The target was the effector-binding domain-containing protein from Actinoplanes.

Target sequence: MEPTIVQCAEQPYVGRRESITMIEFARVADHLPTMFSGLAQRGVHVTGAPFFRYRMIDMAAEMVVEAGIPVAGPVQVEPPLFVDKLPAGRYATVTHVGHPDGLMAVTARLLDWAQRKGLAWDMTPTPTGERWSARLEILMTNPAEQPDMHKWETVLLFKLAD

Starting binder sequence: MSSRFRRELEELEEQLERLLERYPNEDTREMLRRLRDYRENGEDTDDETDEEAIMFFGYHLKYLIYMYSWIDEYLRR

Predicted complex (target, then binder):
Amino acid sequence: MEPTIVQCAEQPYVGRRESITMIEFARVADHLPTMFSGLAQRGVHVTGAPFFRYRMIDMAAEMVVEAGIPVAGPVQVEPPLFVDKLPAGRYATVTHVGHPDGLMAVTARLLDWAQRKGLAWDMTPTPTGERWSARLEILMTNPAEQPDMHKWETVLLFKLAD
Amino acid sequence: MSSRFRRELEELEEQLERLLERYPNEDTREMLRRLRDYRENGEDTDDETDEEAIMFFGYHLKYLIYMYSWIDEYLRR
């Protein structure tokens, strides 16, 4: 799939945040099914696919990663859950259809594509890493309904500088 | 390979082994084989190569855990 630029509206979501090392990604992945089930049981209107949001990318220290579920509007949640918003604005996006073991390569190609286009990310360098306004992996496929990972659809959605 | 990266790969291997024990499946078996092969052949790898490998295995393990967490949640209900 070819990358594109899209304009997105502000998007409320229910999140759960973890500070992890690169060997602890499992700790953030475990949250999405129970978060989804809990919101559904409360009758909260879910408006899209679940996602991971990368707030801090740091290979030498801890990464800050959120598990997120988009919702229609303000909801009441209890810690460790929180409510936040994805910022409105322009995003670079690409869809990967296939096994997730290809996603690191797709990410690298999206980053390279934006660089070749002279686009700037809404990202602030830190001494050991990068703080991103919104860098998402959106999980379009429900694994319980489609366990064949070669048929999964994953959307990368990275906020551009305004 | 530094002792830090060797320890991190061992921890990832243990996570894959636990996942495979709970959810026998070919995707996890293949990832475990690839990780074991990397460890067996990586005694003279540099830090940049090892860091990339750890990121690859950790990142992919995220999606395996995501998959089986959903399947487990649906089976409990």

All structures and outcomes described here were computed, and none was measured.

## Design 1: L12P + S69W

Binder Leu12, in helix 1, lay against target Ile23, and Ser69, in helix 3, against target Pro33. For binding, the pair was predicted to be strongly detrimental. No reliable pose emerged, perhaps because proline disrupted the helix or tryptophan crowded the interface. The start remained the parent sequence, the best so far, which only an improvement replaced.

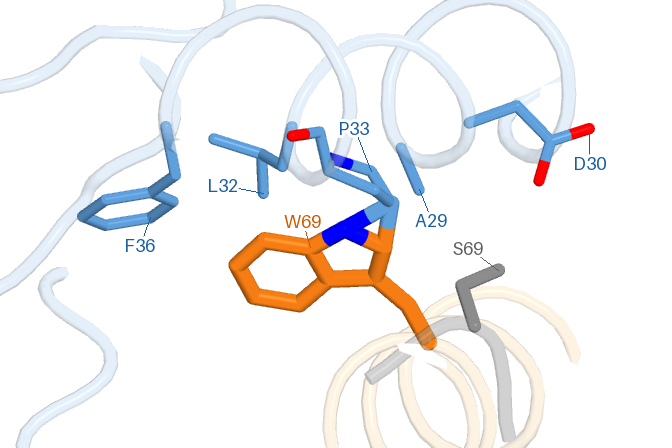
S69W near target Asp30 and Pro33, with the old side chain gray, the new one orange and target residues blue. Each close-up shows one of several predicted models, with close polar atoms joined by dashes; the description keeps to bonds found in a majority of the models.

## Design 2: K62M + I65V

In helix 3, Lys62 touched target Phe25 and Phe52, hydrogen-bonded to Tyr54 and formed a salt bridge with Glu137. Ile65 touched target Ala26, Ala29 and Asp30. The swaps appeared beneficial to predicted binding and were carried forward. Met62 kept only the phenylalanine contacts, and Val65 lost Ala29. The aromatic pocket may have preferred an uncharged chain, since burying lysine is costly, though neither swap was tested alone.

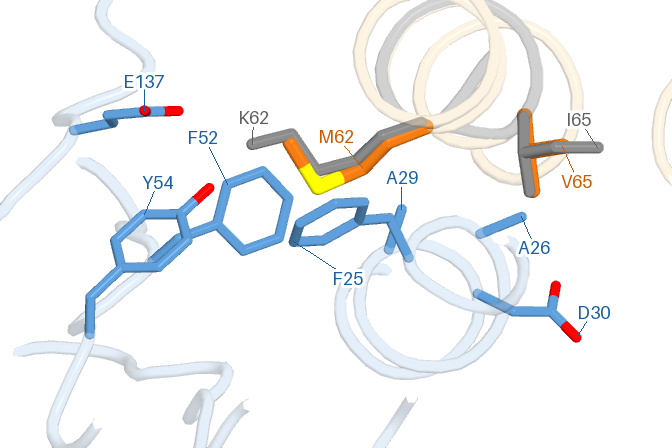
K62M + I65V beside target Phe25, Ala26, Asp30 and Phe52.

## Design 3: E11N + Y63F

Glu11 touched target Ile23. Tyr63 sat among target Phe52, Pro100, Leu103 and Leu139, hydrogen-bonding to Glu137. Modelled binding was probably indistinguishable from that of the parent sequence. Asn11 still touched Ile23, while Phe63 traded Phe52 for Trp152 and lost the hydrogen bond. The ring seemed to matter more than its hydroxyl.

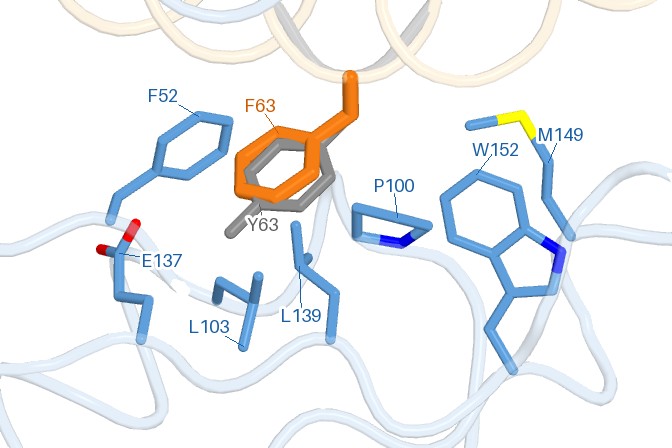
Y63F among target Phe52, Leu103, Glu137 and Trp152.

## Design 4: E8I + W70I

Glu8, in helix 1, touched target Ile23, and Trp70, in helix 3, covered target Pro33, Phe36 and Pro143. For binding, this pair was computed to be highly detrimental. Ile8 added target Met22 and Ile70 kept tryptophan's partners, but binder Glu51 and Met55 left Met22, and Asp27 lost a hydrogen bond to target His99. Isoleucine may have filled the broad proline-lined patch poorly, although E8I could also have been responsible.

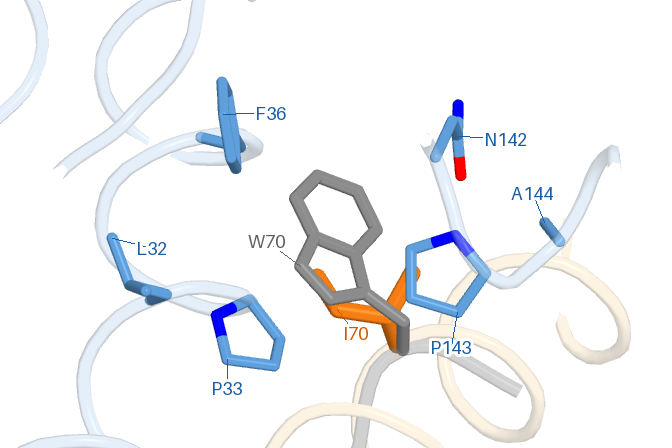
W70I beside target Pro33, Phe36 and Pro143.

## Design 5: R34K + E51Q

Arg34, in helix 2, only grazed target Asp101, while Glu51, in helix 3, touched target Met22 and Met59. The swaps appeared inconsequential for predicted binding. Lys34 made no lasting contact, and Gln51 hydrogen-bonded to the Met59 backbone. These small polar changes may have offset one another.

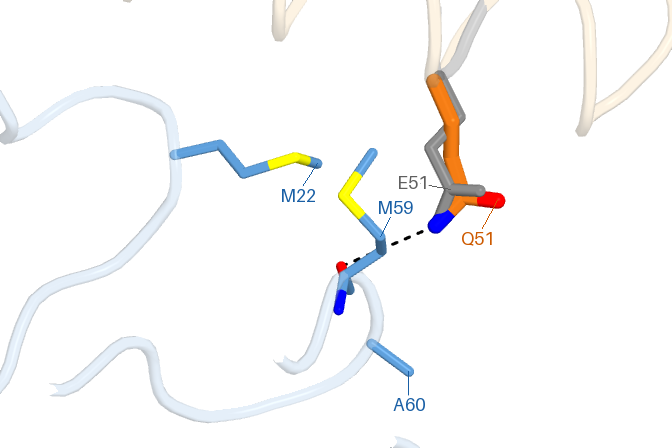
E51Q near target Met22 and Met59.

## Design 6: M55L + Y66F

In helix 3, Met55 contacted target Met22, Phe25, Met59 and Met104, and Tyr66 contacted target Leu32, Leu139, Pro143 and Trp152. This design was flagged as probably tighter in the model and became the parent sequence. Both new residues kept their predecessors' partners, and binder Leu61 and Val65 gained target Ala26 and Ala29, respectively. Both sites were nonpolar, so removing a buried hydroxyl or using the less flexible leucine could have helped.

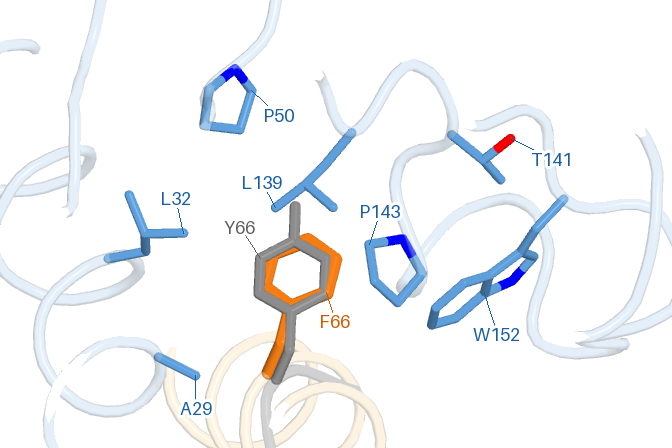
Y66F among target Leu32, Leu139, Pro143 and Trp152.

## Design 7: D27E + S69R

Asp27, in helix 2, touched target Met149, while Ser69 only brushed target Ala29, Asp30 and Pro33. For binding, the pair was predicted to be beneficial, and both swaps were kept. Glu27 retained Met149 and hydrogen-bonded to target His99, and Arg69 formed a salt bridge with Asp30. The longer side chains probably reached polar partners more easily, though their separate contributions were unknown.

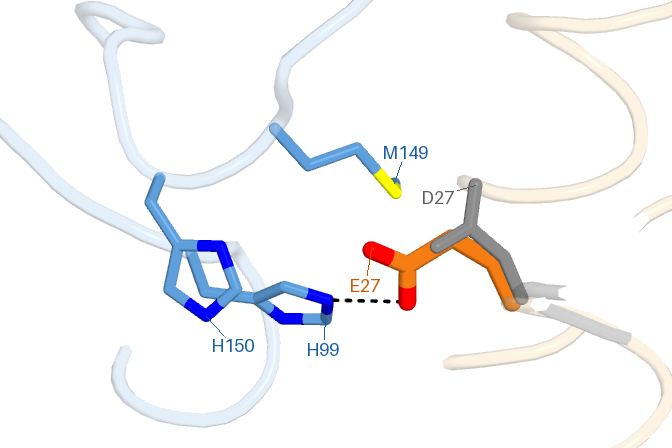
D27E beside target His99 and Met149.

## Design 8: M67K + Y74F

In helix 3, Met67 lay against target Pro143, Pro147, Met149 and Trp152, and Tyr74 touched target Ala144. The swaps appeared to leave modelled binding unchanged. Lys67 lost Pro143 but hydrogen-bonded to the Pro147 backbone, and Phe74 moved to target Pro33, Phe36 and Ser37. Binder Glu27 lost its hydrogen bond and Arg34 its salt bridge to target Asp101, so gains and losses may have cancelled.

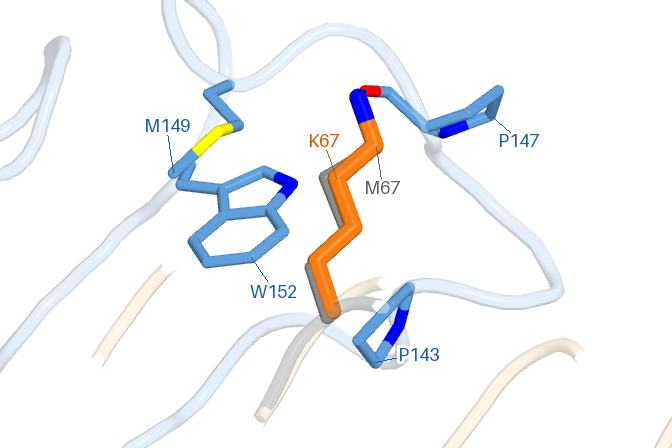
M67K beside target Pro143, Pro147, Met149 and Trp152.

## Design 9: Y59M + M67K

Binder Tyr59, in helix 3, touched target Leu103 and Met104 and hydrogen-bonded to Glu137. Met67 rested on the target's Pro143 to Trp152 loop. Predicted binding was about level with the parent sequence. The new methionine touched only target Phe25, while Lys67 kept the loop contacts and again bonded to Pro147. The contacts did not explain why losing the tyrosine cost so little.

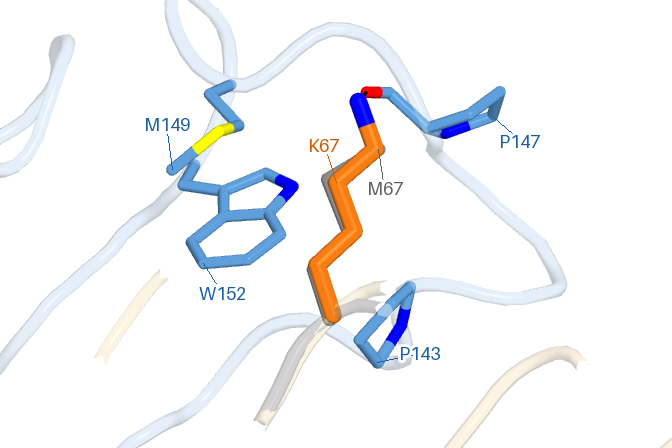
M67K near target Pro147, Met149 and Trp152.

## Design 10: E30K + M67K

Binder Glu30, in helix 2, had no persistent target partner, and Met67 lay on the same target loop. For binding, the pair was computed to be neutral. Lys30 also stayed clear, making this the closest test of M67K alone. Lysine's carbon chain probably stood in for methionine while its amine reached the Pro147 backbone, but binder Glu27 and Arg34 again lost their polar links.

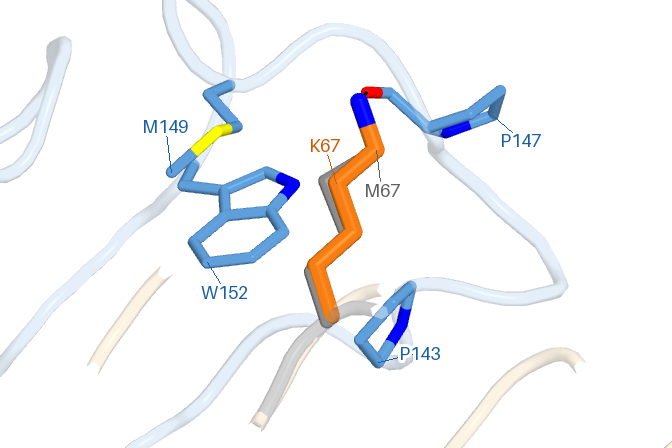
M67K with target Pro143, Pro147 and Trp152.

## Design 11: R34K + F66Y

Arg34 formed a salt bridge with target Asp101, and Phe66 occupied the target pocket of Leu32, Leu139, Pro143 and Trp152. The swaps appeared detrimental to predicted binding. Lys34 lost the bridge, and Tyr66 kept the pocket contacts without gaining a hydrogen bond. Because the bridge had vanished harmlessly in designs 8 and 10, the buried hydroxyl was the likelier cause, in agreement with design 6.

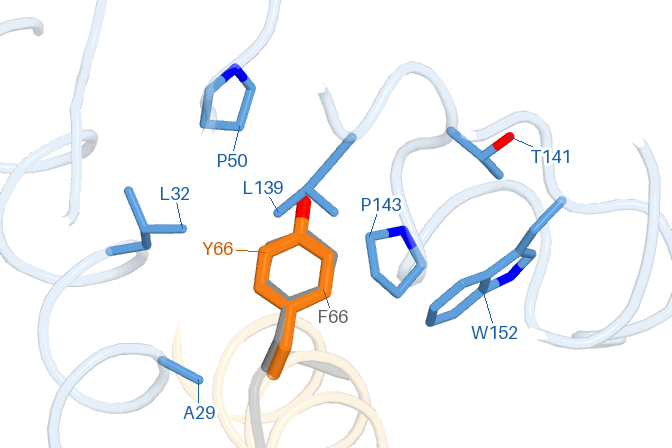
F66Y among target Leu32, Leu139, Pro143 and Trp152.

## Design 12: Q15Y + E51N

Gln15, in helix 1, hydrogen-bonded to the backbone of target Ile23, and Glu51 touched target Met22. The model flagged this design as probably far looser than the parent sequence. Tyr15 moved to target Ala26 and Asn51 to target Met59, while binder Leu55 lost target Met104 and Phe56 lost target Asp101. A bulky ring at position 15 may have displaced the binder, though E51N could have contributed.

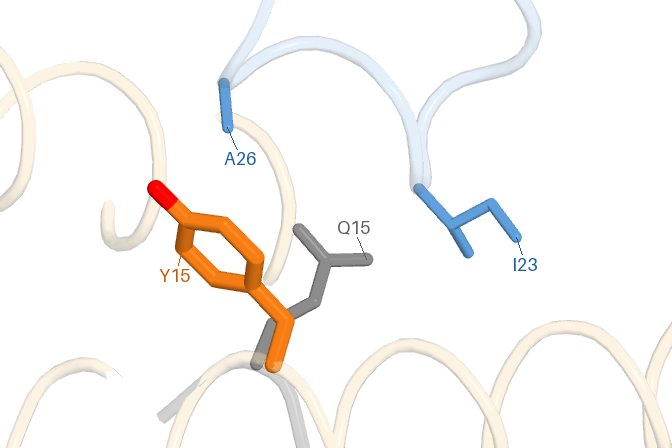
Q15Y near target Ile23 and Ala26.

## Design 13: Y74F + L75G

At the end of helix 3, Tyr74 touched target Ala144, and Leu75 had no regular partner. For binding, the swaps were predicted to be neutral. Phe74 again turned toward target Pro33, Phe36 and Ser37, and Gly75 merely grazed Ala144. This end of the helix seemed able to rearrange at little cost.

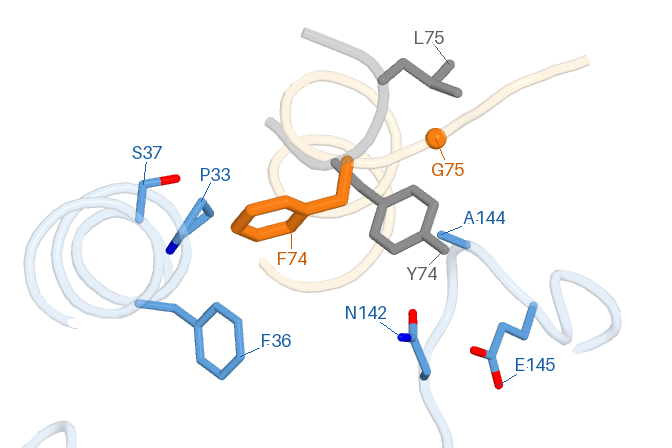
Y74F + L75G near target Pro33, Phe36, Ser37 and Ala144.

## Design 14: E11Q + F56P

Glu11 touched target Ile23, and Phe56, in helix 3, lay against target Asp101 and Met104. The pair appeared severely detrimental to modelled binding, and no dependable complex was obtained. Since position 11 had accepted asparagine, proline was the likelier cause: it removed an aromatic ring and probably distorted the main binding helix.

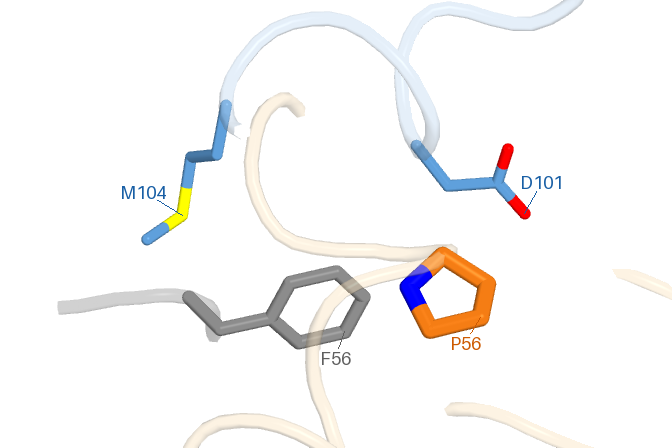
F56P, overlaid on the parent sequence's pose, near target Asp101 and Met104.

## Design 15: Q15V + H60N

Gln15 bonded to the backbone of target Ile23, and His60, in helix 3, touched target Asp101. Computed binding was probably no different from that of the parent sequence. Val15 lost contact, while Asn60 kept Asp101 and hydrogen-bonded to its backbone. Either the Gln15 bond was dispensable or the new one compensated.

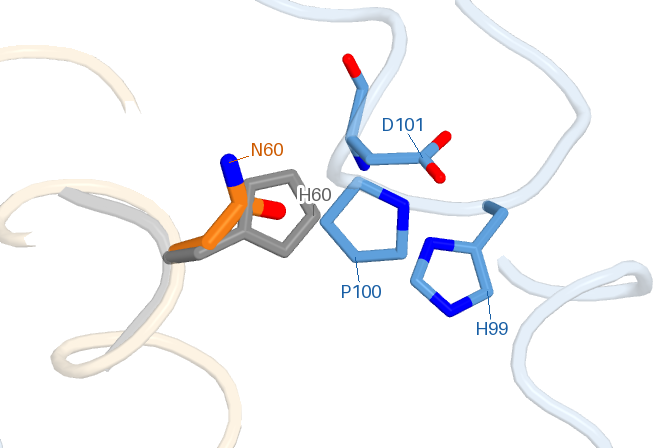
H60N beside target His99, Pro100 and Asp101.

## Design 16: E27T + I54W

Glu27 touched target Met149 and hydrogen-bonded to His99, and Ile54, in helix 3, touched target Met22. For binding, the pair was predicted to be very detrimental, leaving no trustworthy pose. Earlier designs had tolerated losing the Glu27 bond, so crowding by Trp54 was plausible, although threonine might also have weakened helix 2.

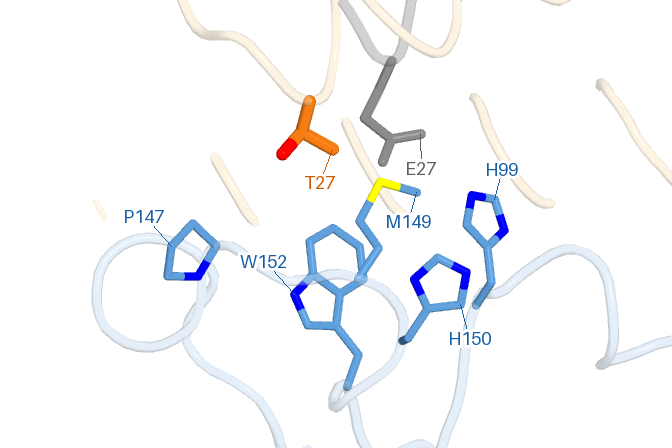
E27T near target His99 and Met149.

## Design 17: G58V + F66L

Gly58, in helix 3, lay just within reach of target Met22 and Phe25, and Phe66 filled the target pocket between Leu32 and Trp152. The swaps appeared highly detrimental to predicted binding, and the binder could not be placed reliably. Valine may have lacked room where glycine allowed close approach, or leucine may have underfilled the pocket.

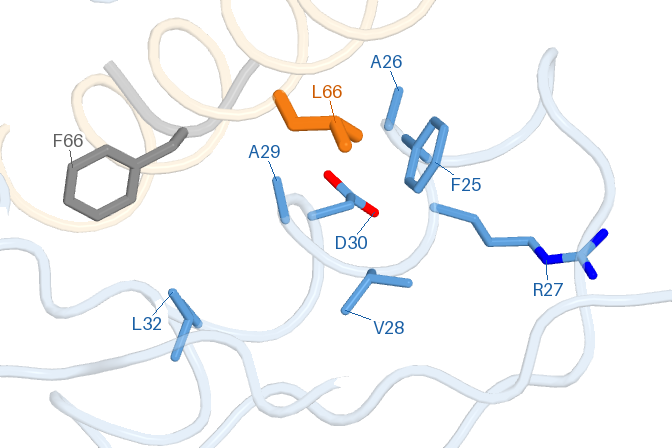
F66L, overlaid on the parent sequence's pose, near target Ala29 and Leu32.

## Design 18: Q15W + M62L

Gln15 bonded to the backbone of target Ile23, and Met62 contacted target Phe25 and Phe52. This design was flagged as probably much looser in the model, with no convincing pose. Both large aromatics tried at position 15 had now accompanied large losses, whereas valine had not, suggesting crowding. Branched leucine might also have fitted poorly where unbranched lysine and methionine had been accommodated.

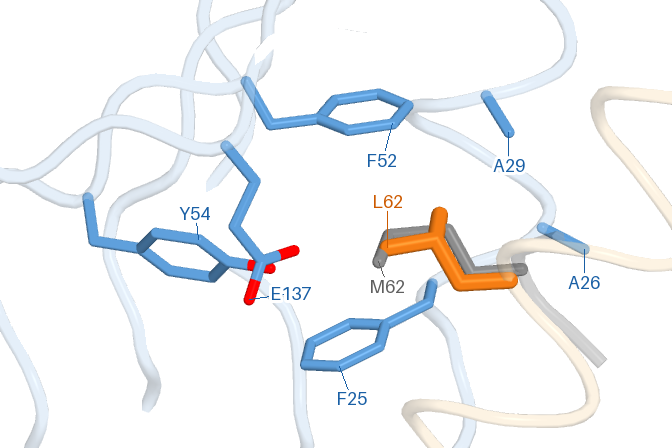
M62L near target Phe25, Phe52 and Tyr54.

## What the predictions favored

Design 7 was the best overall, with predicted binding far better than the start and a confidently modelled interface. It carried D27E + M55L + K62M + I65V + Y66F + S69R.

Final binder sequence: MSSRFRRELEELEEQLERLLERYPNEETREMLRRLRDYRENGEDTDDETDEEAILFFGYHLMYLVFMYRWIDEYLRR

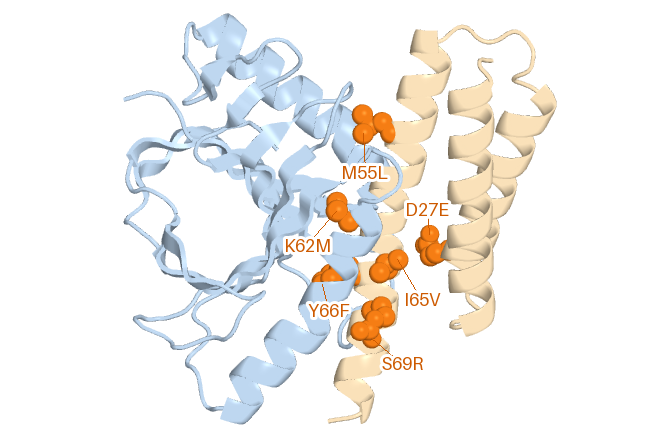
The final complex, with the target pale blue, the binder pale orange and side chains that differ from the start as orange spheres.

Helix 3 carried most of the interface, and the predictions favored a largely nonpolar face along it. Binder Leu55 and Met62 met the target patch around Phe25, with a compact Val65 beside target Ala26. Aromatic rings suited binder positions 63, 66 and 70: tyrosine or phenylalanine near target Leu103, phenylalanine in the Leu32 and Trp152 pocket, and tryptophan over Pro33 and Phe36. At the edges, long charged chains were favored, with binder Arg69 reaching target Asp30 and Glu27 reaching target His99. Positions 30, 67 and 74 tolerated the swaps tried without gain.

Since swaps came in pairs, the cautions remained inferences. The predictions argued against proline within the helices, large aromatics at binder positions 15 and 54, added bulk at 58, leucine at 62, a hydroxyl at 66, and smaller aliphatic replacements for the rings at 66 and 70.